The target is a DUF3299 domain-containing protein from Cytophagaceae, possibly a single domain of it: MKYLRPFVLASLAVMSLAFVSARPGTFEPRLAERGPAEPRLAEPLLITWKDLTDVRFKKKWNDDIGMYFLYPTFGPAVKNLEGKKVILRGYMIPMTADGEMLVISQQPMAMCFFCGGSGPESIAQVKLSKPHRFKVDQVATIQGTLRLNATNIDELNYILDQASVLQ

The starting design is a 68-residue minibinder: MRRRRRREEEEEYLEKIEELLEKGMRQYLDAFADDDDDDDDDDEDERQFAINQAGYQLYRLFEKYNPR

The binder lays two helices across a largely hydrophobic site. Helix 1 runs from target P94 and V136, past M109 and F114, to a strand carrying M67 and Y68. Helix 2 meets that strand at target F69 and L70, crosses the loop at G119 and P120, and reaches M95 and M101. All the structures and binding changes here are computed predictions, and none has been measured. Each mutant is compared with its parent, the best design so far.

The first mutant is A54→R/F62→I, both in helix 2. A54 sits against target G119 and P120, and F62 against target M95. The prediction for mutant versus parent is weaker binding. No reliable structure emerges, so the new contacts are unknown. Arginine may be too bulky for the alanine's space, though losing the aromatic ring could also matter.

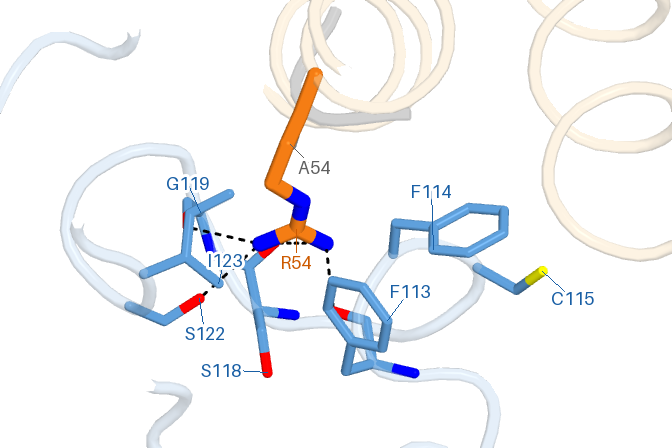
A54→R near target F114, G119 and I123, with the old side chain in gray, the new one in orange and target residues in blue. These views use one predicted model apiece and draw its polar contacts as dashes; the discussion ignores those that don't recur across predictions.

L21→M/Y59→F changes a helix 1 leucine that grazes target F114 and a helix 2 tyrosine with no lasting contact. Next to the parent, it is predicted to bind about equally well. M21 brushes target M95, while binder L58 loses its contact there. Conservative changes at the margin seem to matter little, and neither is kept.

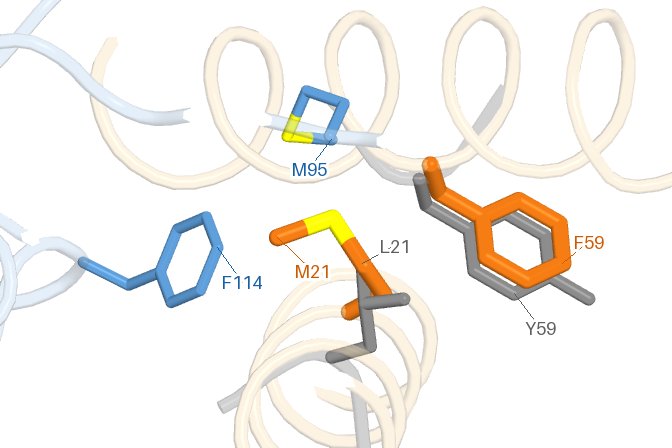
L21→M/Y59→F with target M95 and F114.

In D35→A/R60→L, both old residues form salt bridges: loop residue D35 with target K59, and helix 2 residue R60 with target D154. R60 also lies against target I153 and hydrogen-bonds to its backbone. Modelled binding is much the same as the parent's, so the parent stays. A35 makes no stable contact, L60 only skims I153, and binder L58 gains target L156. The bridges may be worth little, as is common where water competes for charges.

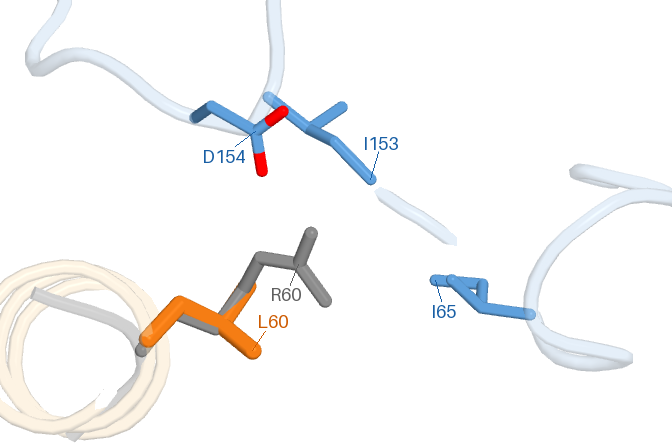
R60→L beside target I65, I153 and D154.

L21→Q/I51→M replaces the leucine near target F114 and a helix 2 isoleucine resting on target G117. Predicted binding falls. Q21 lightly touches target M95 and F113, M51 spreads over target G116 to S118, and binder L58 loses M95. A polar amide among greasy side chains could be the cost, as could the more flexible methionine.

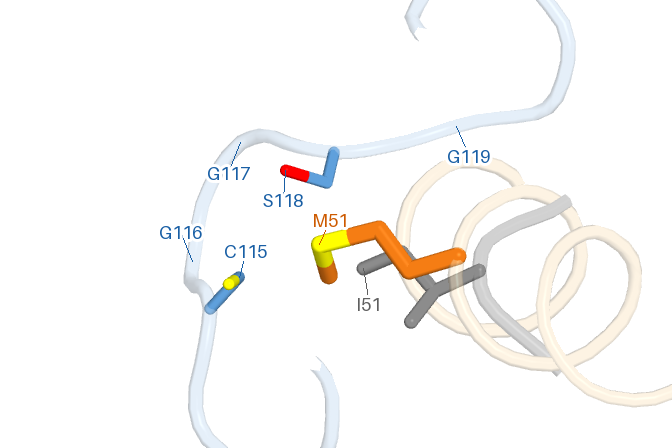
I51→M along the target stretch from C115 to G119.

Y56→W/Y65→D alters two helix 2 tyrosines. Y56 lies on target M67 and F69, and Y65 on target T96 and M101. This mutant is expected to bind less well than the parent. W56 adds target I65 and binder R47 hydrogen-bonds to the target G117 backbone, but D65 hardly reaches the tyrosine's partners. Lost packing at position 65 may outweigh the gains.

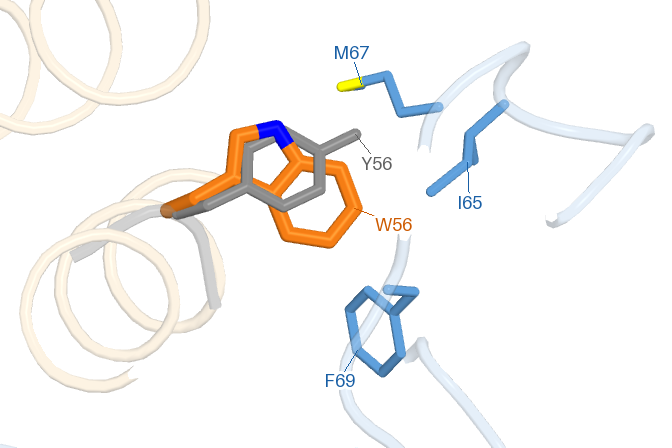
Y56→W with target I65, M67 and F69.

R4→Y/F32→A pairs a loop arginine that has no regular target partner with a helix 1 phenylalanine touching target M67 and Y68. Set against the parent, its computed binding is stronger, and both changes carry forward. Y4 stays out of contact, A32 keeps M67, and binder L58 gains target L156. A smaller residue at 32 may let the helix settle against the strand, although neither change is tested alone.

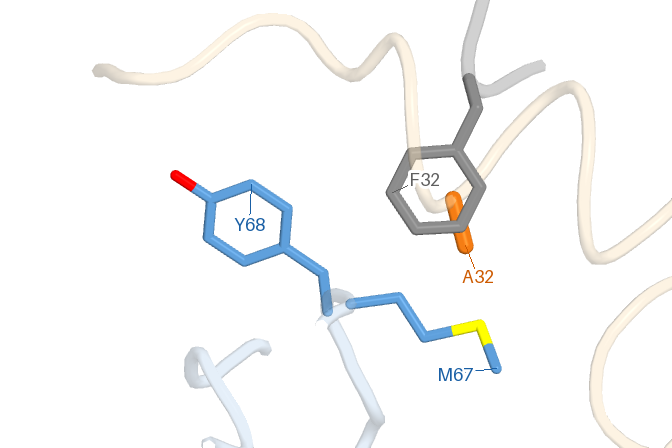
F32→A beside target M67 and Y68.

L20→V/Y56→N shortens a side chain in each helix. L20 covers target M109 and F114, and Y56 covers target M67 and F69. The model's verdict is weaker binding. V20 retains only M109, and N56 just brushes its neighbours. Binder A32 loses M67 and binder Q57 loses F69. New contacts, from Q53 to target P120 and Q57 to target N157, apparently cannot replace that hydrophobic cover.

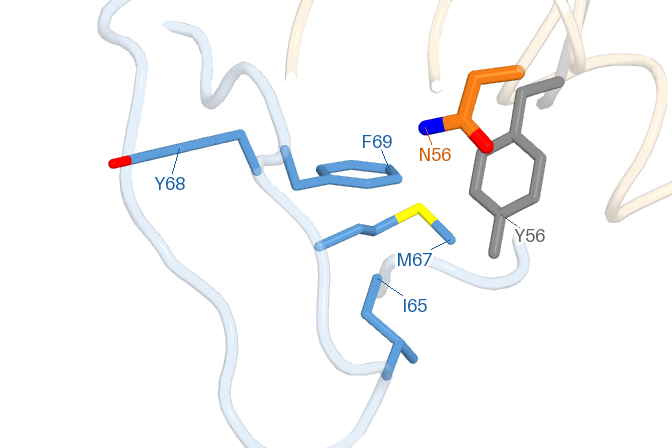
Y56→N near target I65, M67, Y68 and F69.

Y28→T/Q53→R involves two residues on the same target strand. Binder Y28 touches target M67 and hydrogen-bonds to the Y68 backbone, while binder Q53 touches target F69 and L70 and bonds to the L70 backbone. Compared with the parent, the mutant is predicted to bind far worse. It cannot be placed on the target with confidence. Backbone hydrogen bonds demand precise geometry, so these two may hold the helices in register, though their shares are unknown.

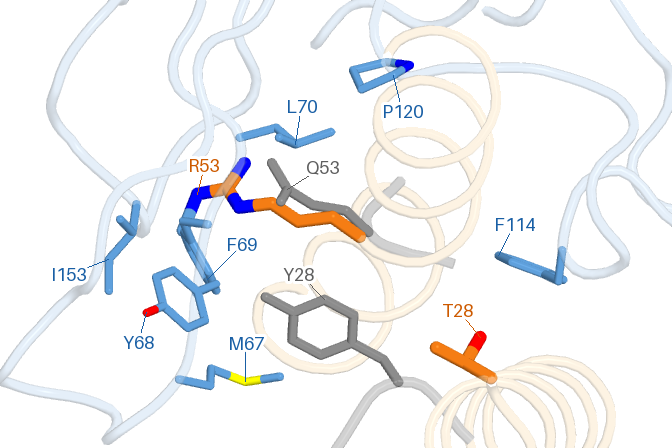
Y28→T/Q53→R with target M67, Y68, F69 and L70.

A54→V changes only the alanine facing target G119 and P120. Its modelled binding is superior to the parent's, and it becomes the new parent. V54 keeps both partners and adds target I123. Binder A50 now meets P120 and binder Q57 bonds to the target E155 backbone, while binder L20, I51 and L58 each shed a contact. Valine probably fills a small hydrophobic hollow that arginine would overflow.

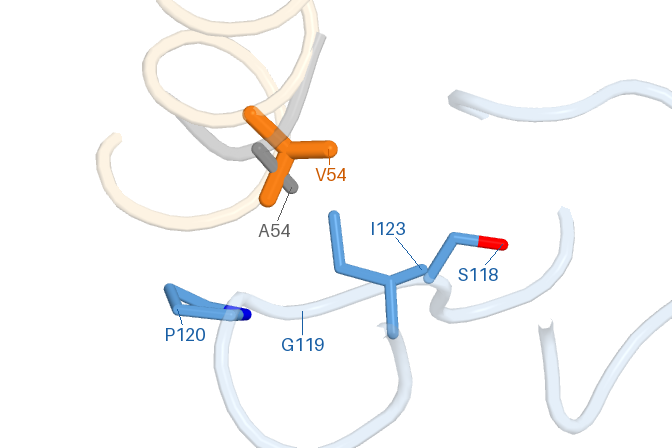
A54→V among target S118, G119, P120 and I123.

D35→A/D36→G falls in the loop between the helices, where D35 now leans on target Y68 and D36 has no fixed partner. The prediction comes out worse. Neither new residue holds the target, and contacts shift elsewhere, with binder A32 losing target M67 and Q57 losing its bond to target E155. D35→A was part of a neutral pair earlier, so either its role has changed or glycine loosens the loop.

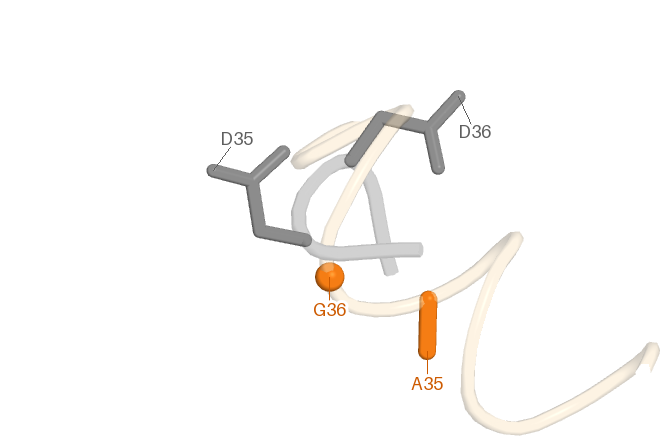
D35→A/D36→G, with the old binder laid onto the new pose.

L20→Y swaps a helix 1 leucine that, in this parent, rests on target F114 alone. The mutant is expected to bind about as well as the parent and is not kept. Y20 spans target M109 and F114, binder V54 gains F114, and binder D35 hydrogen-bonds to target Y68. There seems to be room for a ring, but no reward for it.

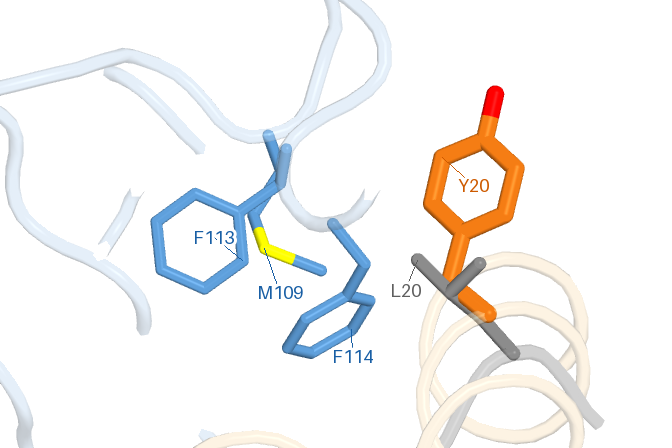
L20→Y beside target M109, F113 and F114.

E46→F replaces a helix 2 glutamate that only skims target L70. Computed binding is essentially indistinguishable from the parent's, and glutamate stays. F46 lies against target F57 and L70, while binder Q57 trades its bond to target E155 for contact with target L156. The gains and the loss may cancel.

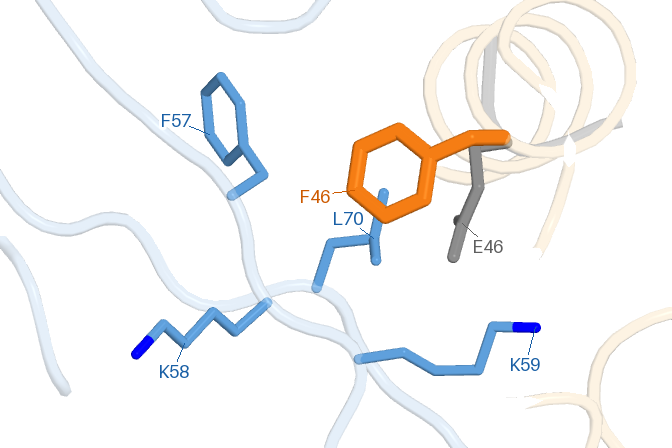
E46→F near target F57, K59 and L70.

I51→V/Q53→M changes two helix 2 residues: I51, now on target F114, and Q53, with its bond to the target L70 backbone. Here the model predicts weaker binding. V51 still touches F114 and M53 still touches target F69 and L70, but the hydrogen bond is gone, and several other contacts rearrange. Methionine has glutamine's reach without its amide, which makes the missing bond a likely, though unisolated, cause.

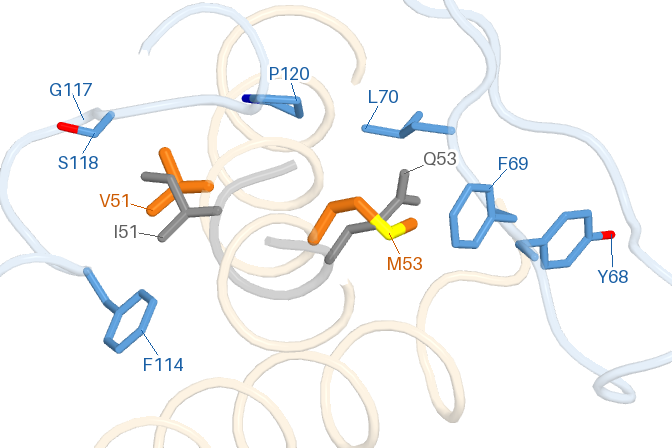
I51→V/Q53→M with target F69, L70 and F114.

F49→M/Y65→L replaces rings at opposite ends of helix 2. F49 contacts target K59, Y68 and L70, and Y65 contacts target T96, E100 and M101. Beside the parent, this mutant binds worse in the model. M49 loses Y68, L65 loses E100, and among other shifts binder V54 leaves target I123. Broad, flat rings may cover these surfaces better than aliphatic chains do.

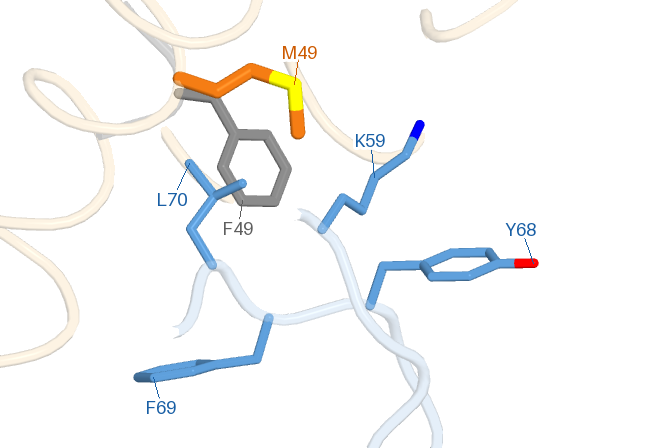
F49→M beside target K59, Y68 and L70.

D39→N/G55→A combines a loop aspartate lacking any stable contact with a helix 2 glycine that grazes target F114. Its predicted binding exceeds the parent's, and both changes are kept. Neither new residue holds the target. Binder Q57 gains a bond to the target I153 backbone and binder L58 loses target I123, which hardly explains the result. Alanine may steady the helix, or removing a charge from the acidic loop may help.

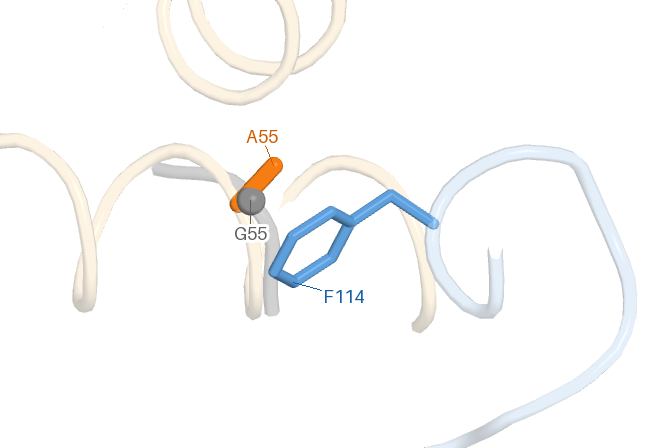
G55→A near target F114.

Y13→K/A50→I changes both helices. Y13 lies on target P94 and V136 and hydrogen-bonds to the P94 backbone, and A50 touches target P120. The computed outcome is weaker binding. K13 keeps only V136, and binder E10 loses its salt bridge to target R133. I50 adds target F57 and L70. The lost tyrosine anchor is a plausible cause, but crowding at 50 is possible too.

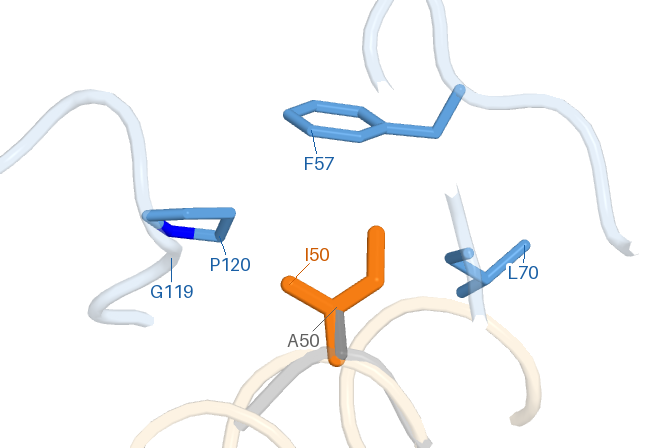
A50→I among target F57, L70, G119 and P120.

L21→Y returns to the helix 1 leucine, which now sits against target F114. The mutant is predicted to bind less tightly than the parent. Y21 touches target M95, M109 and F114, so the contacts alone do not account for the drop. With methionine tolerated and glutamine in a losing pair, this spot may prefer a nonpolar side chain of moderate size.

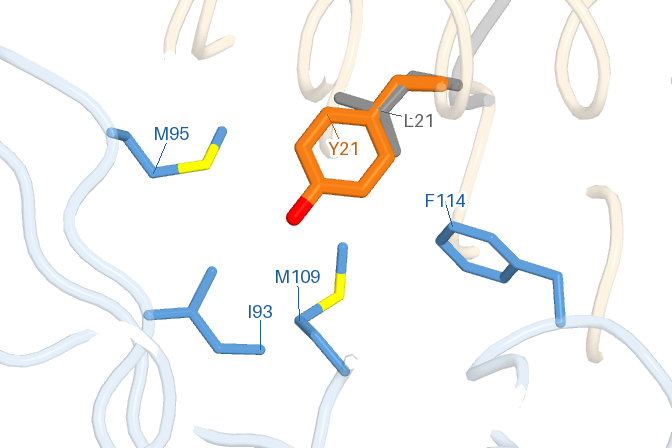
L21→Y with target I93, M95, M109 and F114.

L20→Y/A50→K changes L20, on target M109 and F114, and A50, on target P120. Set against the parent, its modelled binding is inferior. Y20 adds target C112, and K50 adds target F57 and L70. However, binder R47 loses its salt bridge to target E121, I17 loses target M95, and Q57 loses its bond to target I153. Since L20→Y alone was neutral in an earlier parent, suspicion falls on the long, charged lysine.

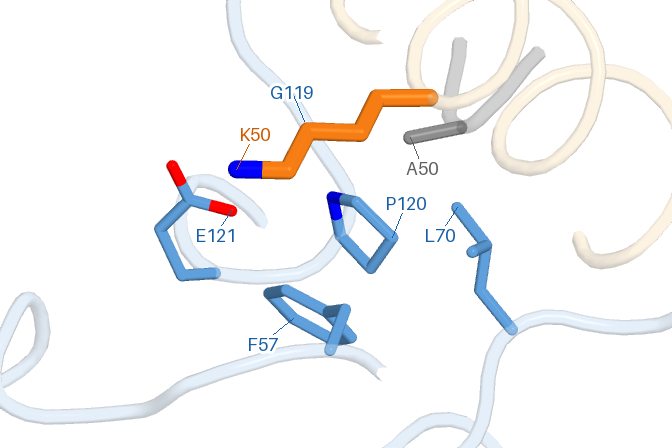
A50→K near target F57, L70, P120 and E121.

The best design carries R4→Y/F32→A/D39→N/A54→V/G55→A and is predicted, with a confidently modelled interface, to bind far better than the start: MRRYRRREEEEEYLEKIEELLEKGMRQYLDAAADDDDDNDDDDEDERQFAINQVAYQLYRLFEKYNPR

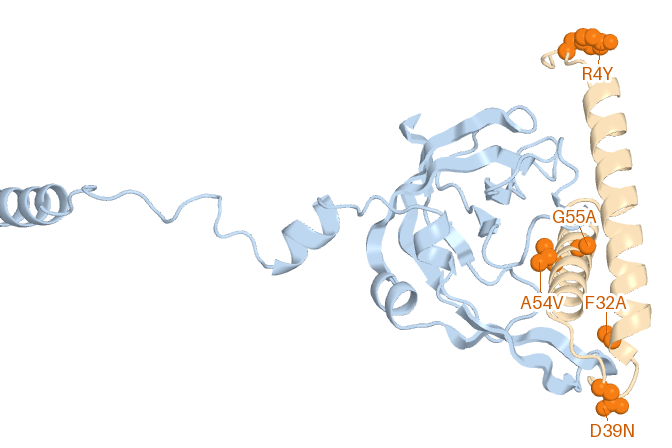
The final complex, with the target in pale blue, the binder in pale orange and side chains that differ from the start as orange spheres.

The predictions favor a binder that hydrogen-bonds to this target's exposed backbone and surrounds those bonds with hydrophobic packing. Binder Y13, Y28 and Q53 bond to target P94, Y68 and L70 respectively, and every mutant replacing one of them fares worse, though always with a second change present. In the final model, binder A32 adds a backbone-to-backbone bond with target Y68. Aromatic rings appear preferred at binder positions 49, 56 and 65, and leucines at 20 and 21 suit the patch around target F114.

Where the binder comes closest, the predictions favor compact side chains. Valine at 54 has the clearest support, while alanines at 32, 50 and 55 are suggested by paired changes. They argue against long side chains at 50 and 54, polar groups at 21, and small polar replacements for the interface tyrosines. The starting salt bridges from binder D35 and R60 look dispensable, and a larger residue that merely touches more of the target is no guarantee of stronger predicted binding.